Researcher: The target is thioredoxin, with this sequence: MPILQVVDSSFEAEVIKSDRIVLVDFWAHWCGPCRMIAPVVNEIANEYQNVIKVVKVDTDSNPAIAAEYGIRSIPTIMIFKNGTRVDTVIGAVPKSTLINTLDKYL

The starting minibinder is: NSLSEEEKVRRLLAYLRELYRRVKERLGGDAPPLSEEDLREMARSIVKAYASGLPERKAEAYALIIFGSMGADDEEAREALRFVVRLAEGQ

Predicted starting complex, target first:
Amino acid sequence: MPILQVVDSSFEAEVIKSDRIVLVDFWAHWCGPCRMIAPVVNEIANEYQNVIKVVKVDTDSNPAIAAEYGIRSIPTIMIFKNGTRVDTVIGAVPKSTLINTLDKYL
Amino acid sequence: NSLSEEEKVRRLLAYLRELYRRVKERLGGDAPPLSEEDLREMARSIVKAYASGLPERKAEAYALIIFGSMGADDEEAREALRFVVRLAEGQ
């Protein structure tokens, strides 16, 4: 199942108002490390597909969202629960790091 | 006077190449793996953000994301931002 691309106009509906925990992958095409973690994010989306929602935000096309959430570098993964950011993972980290972080909020 | 967007990209890319060279010297194998094309797209993205009608503070925040994604430390990022601001003003 493809991961939903979220933009400025859909972020509230898809992330803030979500009933599920949302994992947000902030990325851009110029970002080599973002390409390195993309398969890991896809694996997590498939493995947790009935438990969490996974979305991507292209910072190149949506710089306002990235600025609003204080992103200092990409890739950055944010975890939202009940409309609130509860955690942030910075950098191209191993799958186990993302899983361990995510499991704290399930 | 006012620089074209293409000239701004060329000048910013030259700056980013040198910045990334210094980051690689400092971080070695821990430096983010970026190609020449990645740096070019980064330069285009910054110039586009400043040309797009975003409030200046949001364009600056976006530029800082790119500098951080290159591995720049706080001092390097602030210097790069000053260069970008002058470039956007046609200085």

Modeller: All structures and binding effects discussed here are predicted, not measured.

Researcher: What does changing the binder's leucine 34 to tyrosine do?

Modeller: The mutant scores far above the start and becomes the running best. Leu34, in a binder loop, only grazes the target's Gly32 and Pro33, whereas tyrosine lies against target Trp30, Cys31 and Pro33. The broad ring probably covers this nonpolar patch better, outweighing the loss of binder Glu41's contact with Trp30.

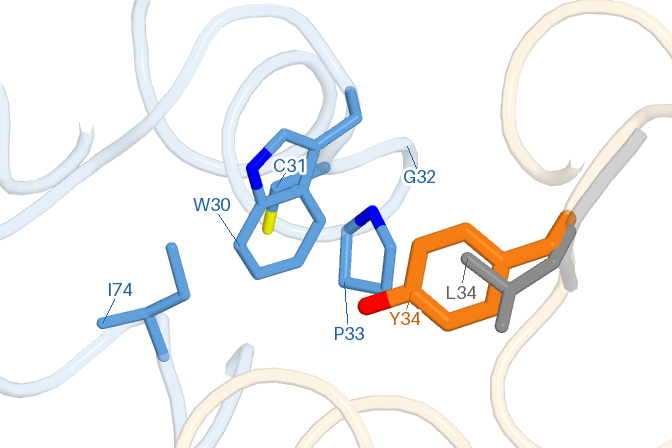
Leucine 34 to tyrosine, with the old side chain in gray, the new one in orange, and target residues including Trp30, Cys31 and Pro33 in blue. These views use one predicted model apiece and draw its polar contacts as dashes; the text follows the consensus of the predictions, so the two can differ.

Researcher: With Tyr34 in place, what about serine 45 to alanine, tyrosine 62 to phenylalanine and glycine 68 to asparagine?

Modeller: That ranks worse. Two binder hydroxyls disappear, and with them Ser45's hydrogen bond to target Asp60 and Tyr62's to target Trp30 and Asp60. Asn68 gains a hydrogen bond to the backbone of target Arg72. Leaving Asp60 beside nonpolar groups may be costly, but the three effects cannot be separated.

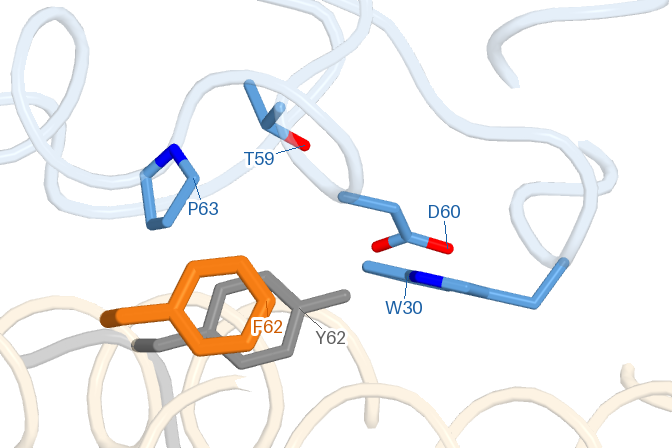
Tyrosine 62 to phenylalanine, near target Trp30, Asp60 and Pro63.

Researcher: And tyrosine 34 to arginine?

Modeller: Predicted affinity is far lower, and the binder cannot be placed reliably. A flexible, charged side chain is probably a poor replacement for a ring lying on target Trp30, Cys31 and Pro33.

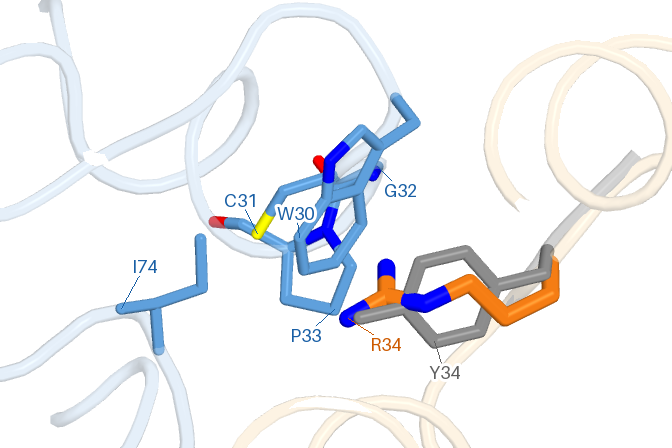
Tyrosine 34 to arginine, laid onto the earlier design's pose beside target Trp30, Cys31 and Pro33.

Researcher: How does isoleucine 65 to tryptophan fare?

Modeller: It scores far below the running best, with no dependable bound structure. Ile65, on the binder's third helix, nestles against Ile71, Ser73 and Ile74 in a target loop. Tryptophan may simply be the wrong shape for that space.

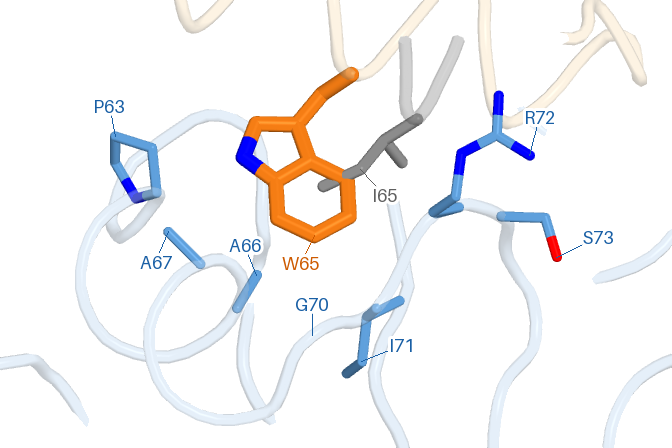
Isoleucine 65 to tryptophan, with target Ile71, Arg72 and Ser73.

Researcher: What about methionine 42 to phenylalanine?

Modeller: The modelled interaction gets much weaker. Either side chain reaches target Trp30 from the binder's second helix, but in the mutant, binder Tyr34 loses target Cys31 and Pro33, and binder Asp38 leaves Trp30. Although binder Ile65 gains contacts, the rigid ring seems to disturb a fit that flexible methionine allows.

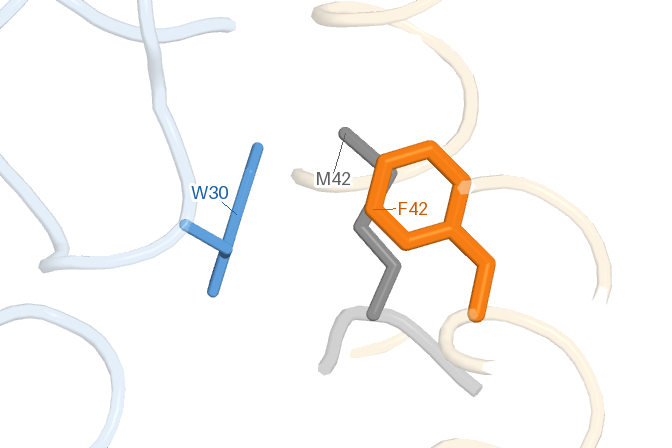
Methionine 42 to phenylalanine, beside target Trp30.

Researcher: What does serine 69 to valine do?

Modeller: The mutant ranks far worse, and its placement is uncertain. Ser69, on the binder's third helix, touches target Trp30 and hydrogen-bonds to the backbone of target Ile74. Valine's side chain cannot make that bond and may also crowd the site.

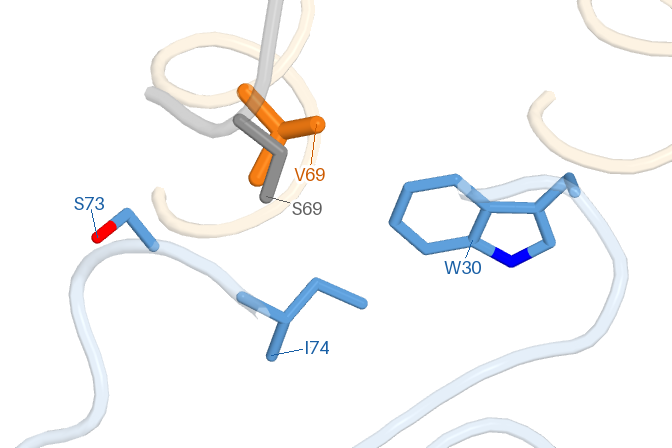
Serine 69 to valine, with target Trp30, Ser73 and Ile74.

Researcher: How about proline 32 to valine, tyrosine 34 to valine and isoleucine 66 to tyrosine together?

Modeller: The combination is predicted to be strongly deleterious, so the running best still differs from the start only by Tyr34. Binder Val34 keeps no lasting hold on the target, and Val32, like the proline, only brushes target Pro33. Binder Tyr66 keeps isoleucine's contact with target Trp30 and hydrogen-bonds to target Asp60, while binder Tyr62 gives up its own hydrogen bonds. Losing the ring at 34 is a plausible cause, though it is not isolated here.

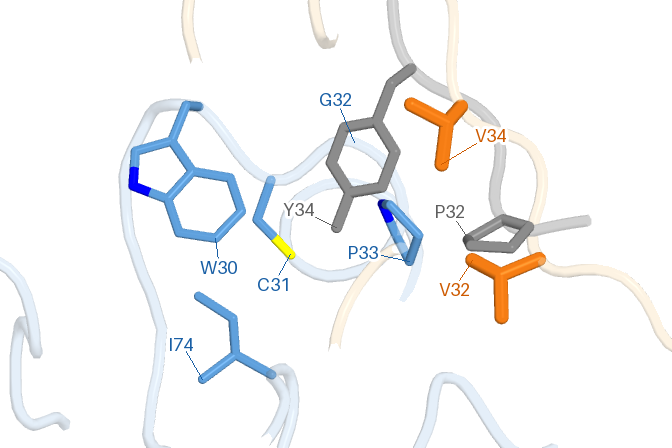
Tyrosine 34 to valine and proline 32 to valine, near target Trp30, Cys31 and Pro33.

Researcher: What about proline 32 to isoleucine, glutamate 41 to glutamine and tyrosine 62 to isoleucine?

Modeller: Predicted affinity is much higher, and all three substitutions enter the running best. Binder Ile32 settles on target Pro33, and Gln41 rests on target Trp30 where glutamate hydrogen-bonded to target His29. Ile62 gives up tyrosine's hydrogen bonds but lies against target Asp60 and Pro63. Nearby, binder Lys58 reaches target Pro63 and Ala64, and binder Ala61 meets target Ala67. The third helix may sit better against this target helix, though no single substitution can take the credit.

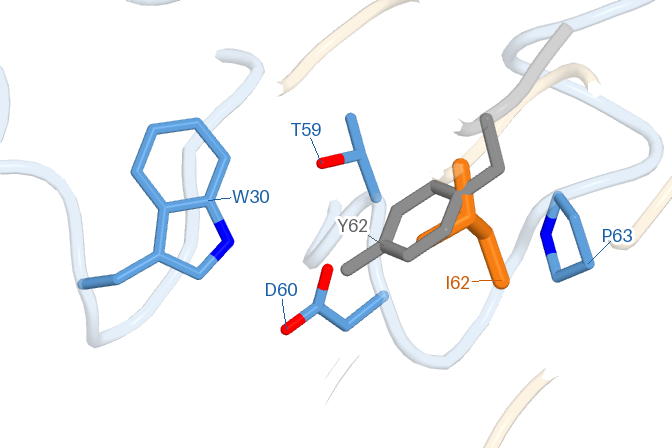
Tyrosine 62 to isoleucine, with target Trp30, Asp60 and Pro63.

Researcher: From there, what happens with leucine 64 to tyrosine, isoleucine 65 to valine and glycine 68 to aspartate?

Modeller: The mutant ranks far worse. Binder Asp68 forms a salt bridge with target Arg72, but Tyr64 loses leucine's contact with that arginine. Val65 retains only target Trp30, letting go of Thr59 and the stretch from Ile71 to Ile74. The new charge pair apparently cannot make up for the lost packing.

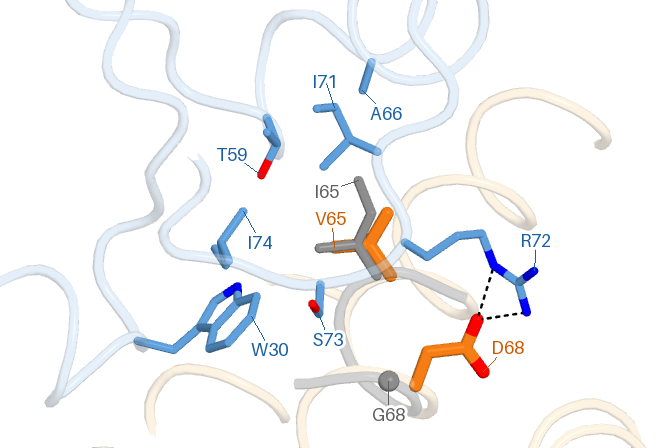
Isoleucine 65 to valine and glycine 68 to aspartate, with target Trp30, Thr59 and Ile71 through Ile74.

Researcher: And isoleucine 32 to proline, alanine 61 to lysine and isoleucine 66 to valine?

Modeller: This set is predicted to be beneficial and becomes the running best. Where binder Ala61 touched only target Ala67, the longer lysine spans Ala66 and Ala67 and hydrogen-bonds to the backbone of target Ile71. Binder Val66 stays on target Trp30, while the restored Pro32 has no regular partner. Binder Tyr34 also regains target Cys31, lost in the previous running best, and binder Asp74 pairs with target Arg72. The gain belongs to the set as a whole.

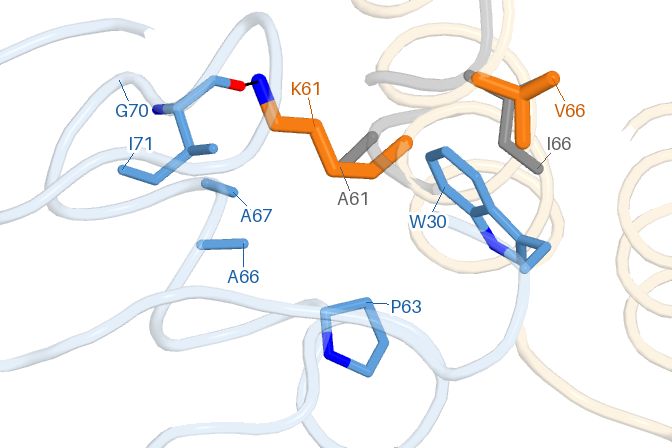
Alanine 61 to lysine and isoleucine 66 to valine, with target Trp30, Ala66, Ala67 and Ile71.

Researcher: How about glycine 29 to leucine, lysine 61 to glycine and isoleucine 62 to tyrosine?

Modeller: The modelled interaction becomes far weaker. Neither Leu29 nor Gly61 of the binder engages the target. Tyr62 recovers its hydrogen bonds to target Trp30 and Asp60 but lacks isoleucine's contact with Pro63, and binder Gln41 loses a hydrogen bond it had formed with target His29. Hydrogen bonds at 62 evidently do not guarantee a better fit.

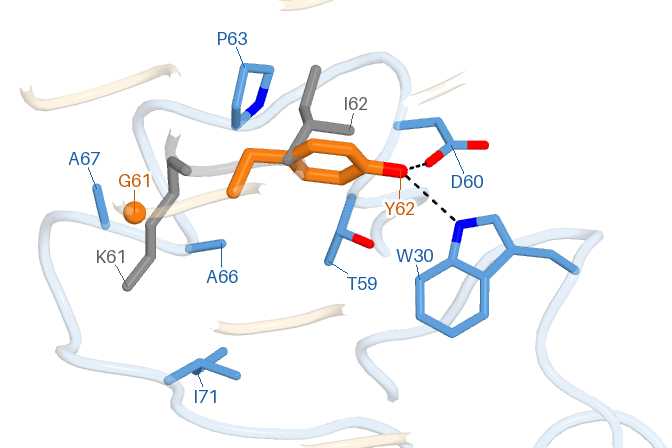
Isoleucine 62 to tyrosine and lysine 61 to glycine, near target Trp30, Asp60, Pro63 and Ala67.

Researcher: What comes of tyrosine 34 to lysine, valine 66 to alanine and aspartate 74 to serine?

Modeller: It scores far below the running best and yields no trustworthy complex. The substitutions remove the ring over target Cys31 and Pro33, shorten a side chain touching target Trp30, and delete the charge paired with target Arg72. Any of these could contribute.

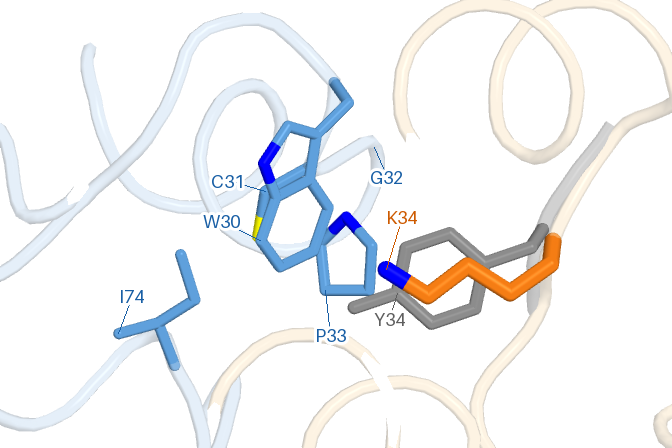
Tyrosine 34 to lysine, superimposed on the earlier design's pose near target Trp30, Cys31 and Pro33.

Researcher: And tyrosine 34 to phenylalanine, serine 45 to isoleucine and valine 66 to tyrosine?

Modeller: Predicted affinity is much lower, with no settled binding arrangement. Binder Phe34 keeps a ring, but Ile45 cannot reproduce serine's hydrogen bond to target Asp60, and Tyr66 adds bulk where valine met target Trp30. Crowding is possible, but there are no reliable new contacts to confirm it.

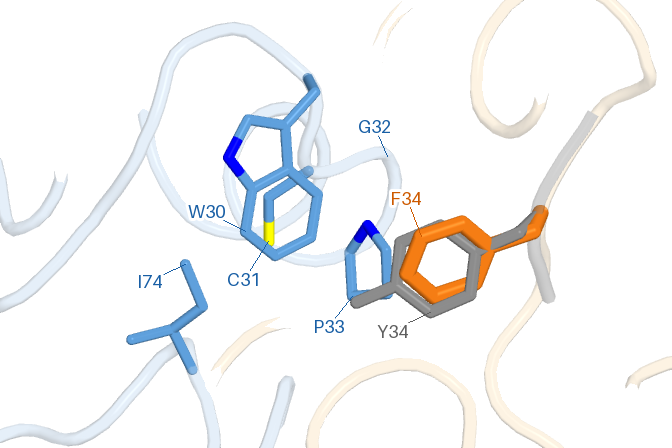
Tyrosine 34 to phenylalanine, beside target Trp30, Cys31 and Pro33.

Researcher: What about tyrosine 34 to leucine, aspartate 38 to phenylalanine and serine 45 to glutamate?

Modeller: Together they are predicted to be highly deleterious, and the binder's position is unresolved. The ring at 34 is gone, as is the charge that linked binder Asp38 to target Arg35. Glu45 might also repel target Asp60, serine's former partner.

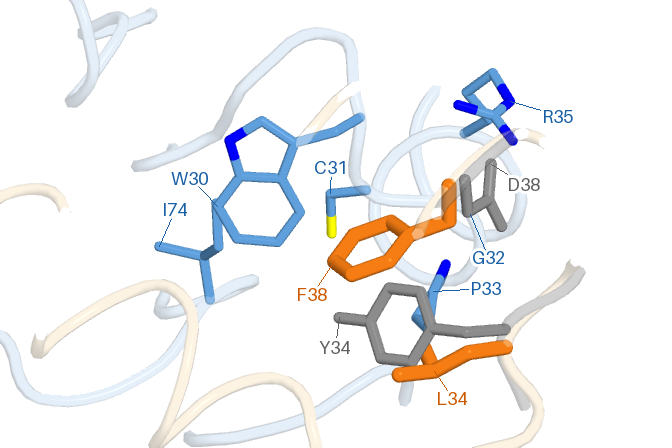
Tyrosine 34 to leucine and aspartate 38 to phenylalanine, laid onto the earlier design's pose with target Trp30, Pro33 and Arg35.

Researcher: How do lysine 24 to alanine, arginine 57 to serine and lysine 61 to glycine fare?

Modeller: They are predicted to be roughly neutral, so the running best stays. Binder positions 24 and 57 make no persistent target contact before or after. Gly61 loses all of lysine's contacts, while binder Leu54, Lys58 and Ile65 pick up target Pro63, Ala64 and Arg72, respectively. Lys61 therefore looks dispensable here, perhaps because its neighbours compensate.

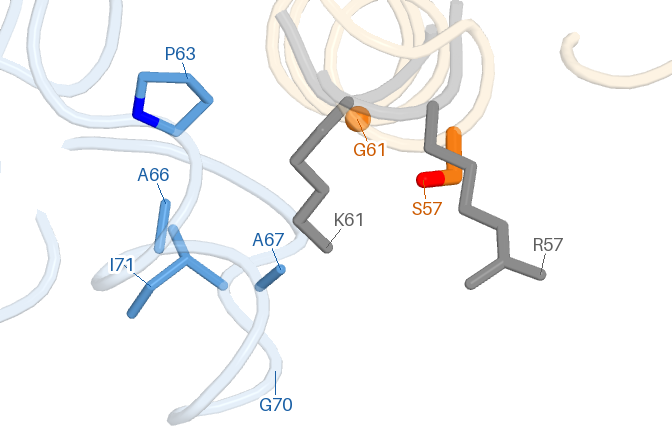
Lysine 61 to glycine and arginine 57 to serine, with target Pro63, Ala66, Ala67 and Ile71.

Researcher: And lysine 61 to leucine, isoleucine 62 to methionine and serine 69 to leucine?

Modeller: That ranks far worse, without a credible bound structure. Binder Leu69 lacks the hydroxyl that bonded to target Ile74's backbone, echoing the valine result. Altered packing at binder positions 61 and 62 could add to the cost.

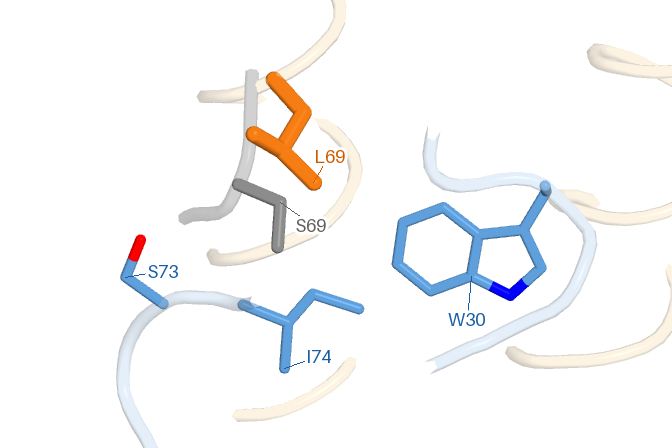
Serine 69 to leucine, near target Trp30, Ser73 and Ile74.

Researcher: What happens with tyrosine 34 to phenylalanine, methionine 42 to alanine and lysine 58 to tyrosine?

Modeller: It scores about level with the running best and is not carried forward. Binder Phe34 covers target Trp30, Cys31 and Pro33 as tyrosine did, suggesting that the ring matters more than the hydroxyl. Ala42 still touches Trp30, and Tyr58 extends from target Pro63 to Ala64. The earlier Phe34 mutant thus probably suffered from its other substitutions.

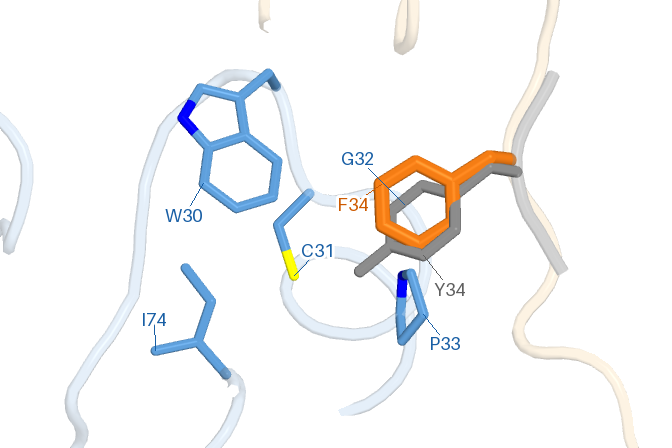
Tyrosine 34 to phenylalanine, with target Trp30 through Pro33 and Ile74.

Researcher: How about aspartate 38 to serine, isoleucine 62 to leucine and isoleucine 65 to histidine?

Modeller: Predicted affinity is far lower, and no reliable binding mode emerges. Binder Ser38 cannot form the salt bridge to target Arg35. His65 puts a polar ring where isoleucine lay among target Trp30, Thr59, Ile71 and Ile74. Both are plausible causes, and Leu62 cannot be judged separately.

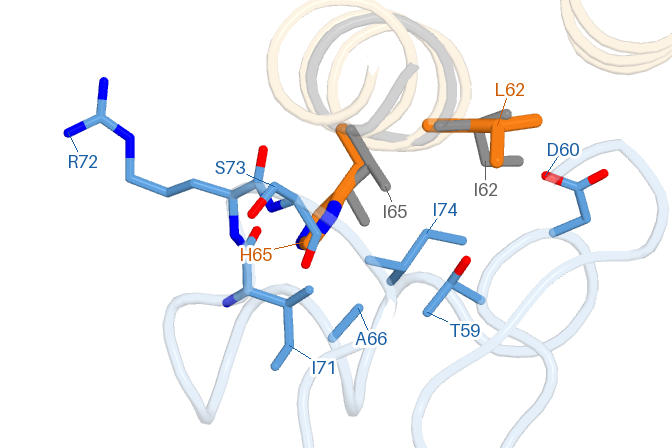
Isoleucine 65 to histidine and isoleucine 62 to leucine, overlaid on the earlier design's pose with target Thr59, Asp60, Ile71 and Ile74.

Researcher: And glutamate 5 to arginine, lysine 61 to glycine and isoleucine 65 to phenylalanine?

Modeller: The modelled interaction gets much weaker. Binder Arg5 and Gly61 have no stable target partners. Phe65 keeps isoleucine's contacts and adds target Arg72 and Ser73, but binder Gln41 loses target His29 and binder Lys58 loses target Pro63. Since Gly61 was tolerated in another mutant, the likelier problem is the larger ring shifting the rest of the interface.

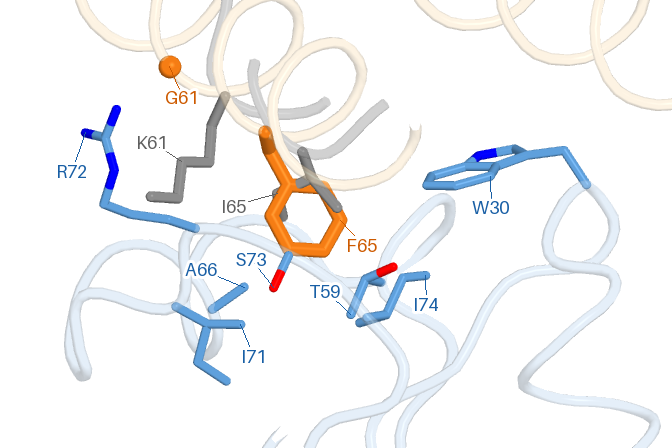
Isoleucine 65 to phenylalanine and lysine 61 to glycine, with target Trp30, Thr59 and Ile71 through Ile74.

Researcher: Which design ranks best overall?

Modeller: The one carrying leucine 34 to tyrosine, glutamate 41 to glutamine, alanine 61 to lysine, tyrosine 62 to isoleucine and isoleucine 66 to valine. It scores far above the start, with a confidently predicted interface. Its sequence is: NSLSEEEKVRRLLAYLRELYRRVKERLGGDAPPYSEEDLRQMARSIVKAYASGLPERKAEKIALIVFGSMGADDEEAREALRFVVRLAEGQ

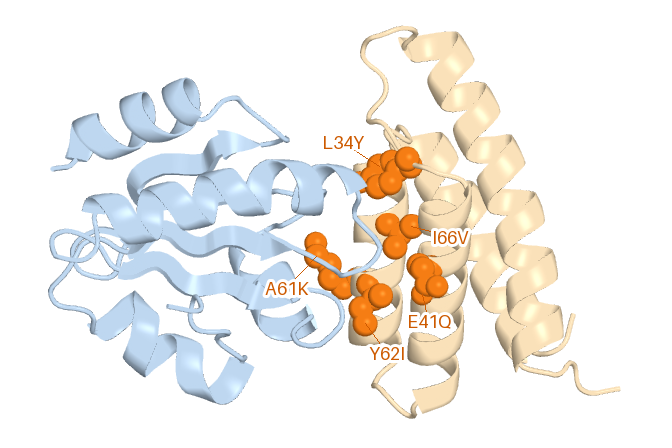
The whole complex, with the target in pale blue, the binder in pale orange and side chains that differ from the start as orange spheres.

Researcher: What does this target want from a binder?

Modeller: The predictions favor a close fit around target Trp30. The clearest binder preferences are an aromatic ring at 34 over target Trp30, Cys31 and Pro33, isoleucine at 65 against target Ile71 and Ile74, and serine at 69 bonding to Ile74's backbone.

With less certainty, because these changed only in groups, they favor Ile62 against target Pro63, Gln41 beside target His29 and a modest aliphatic side chain at 66. The same caution covers the polar links from binder Asp38, Ser45 and Asp74 to target Arg35, Asp60 and Arg72, respectively. Binder positions 58 and 61 appear more forgiving.

They disfavor charged or aliphatic residues at 34, replacing serine at 69 with a nonpolar side chain, and rings at 42 or 65, where extra bulk can add contacts while costing others across the interface.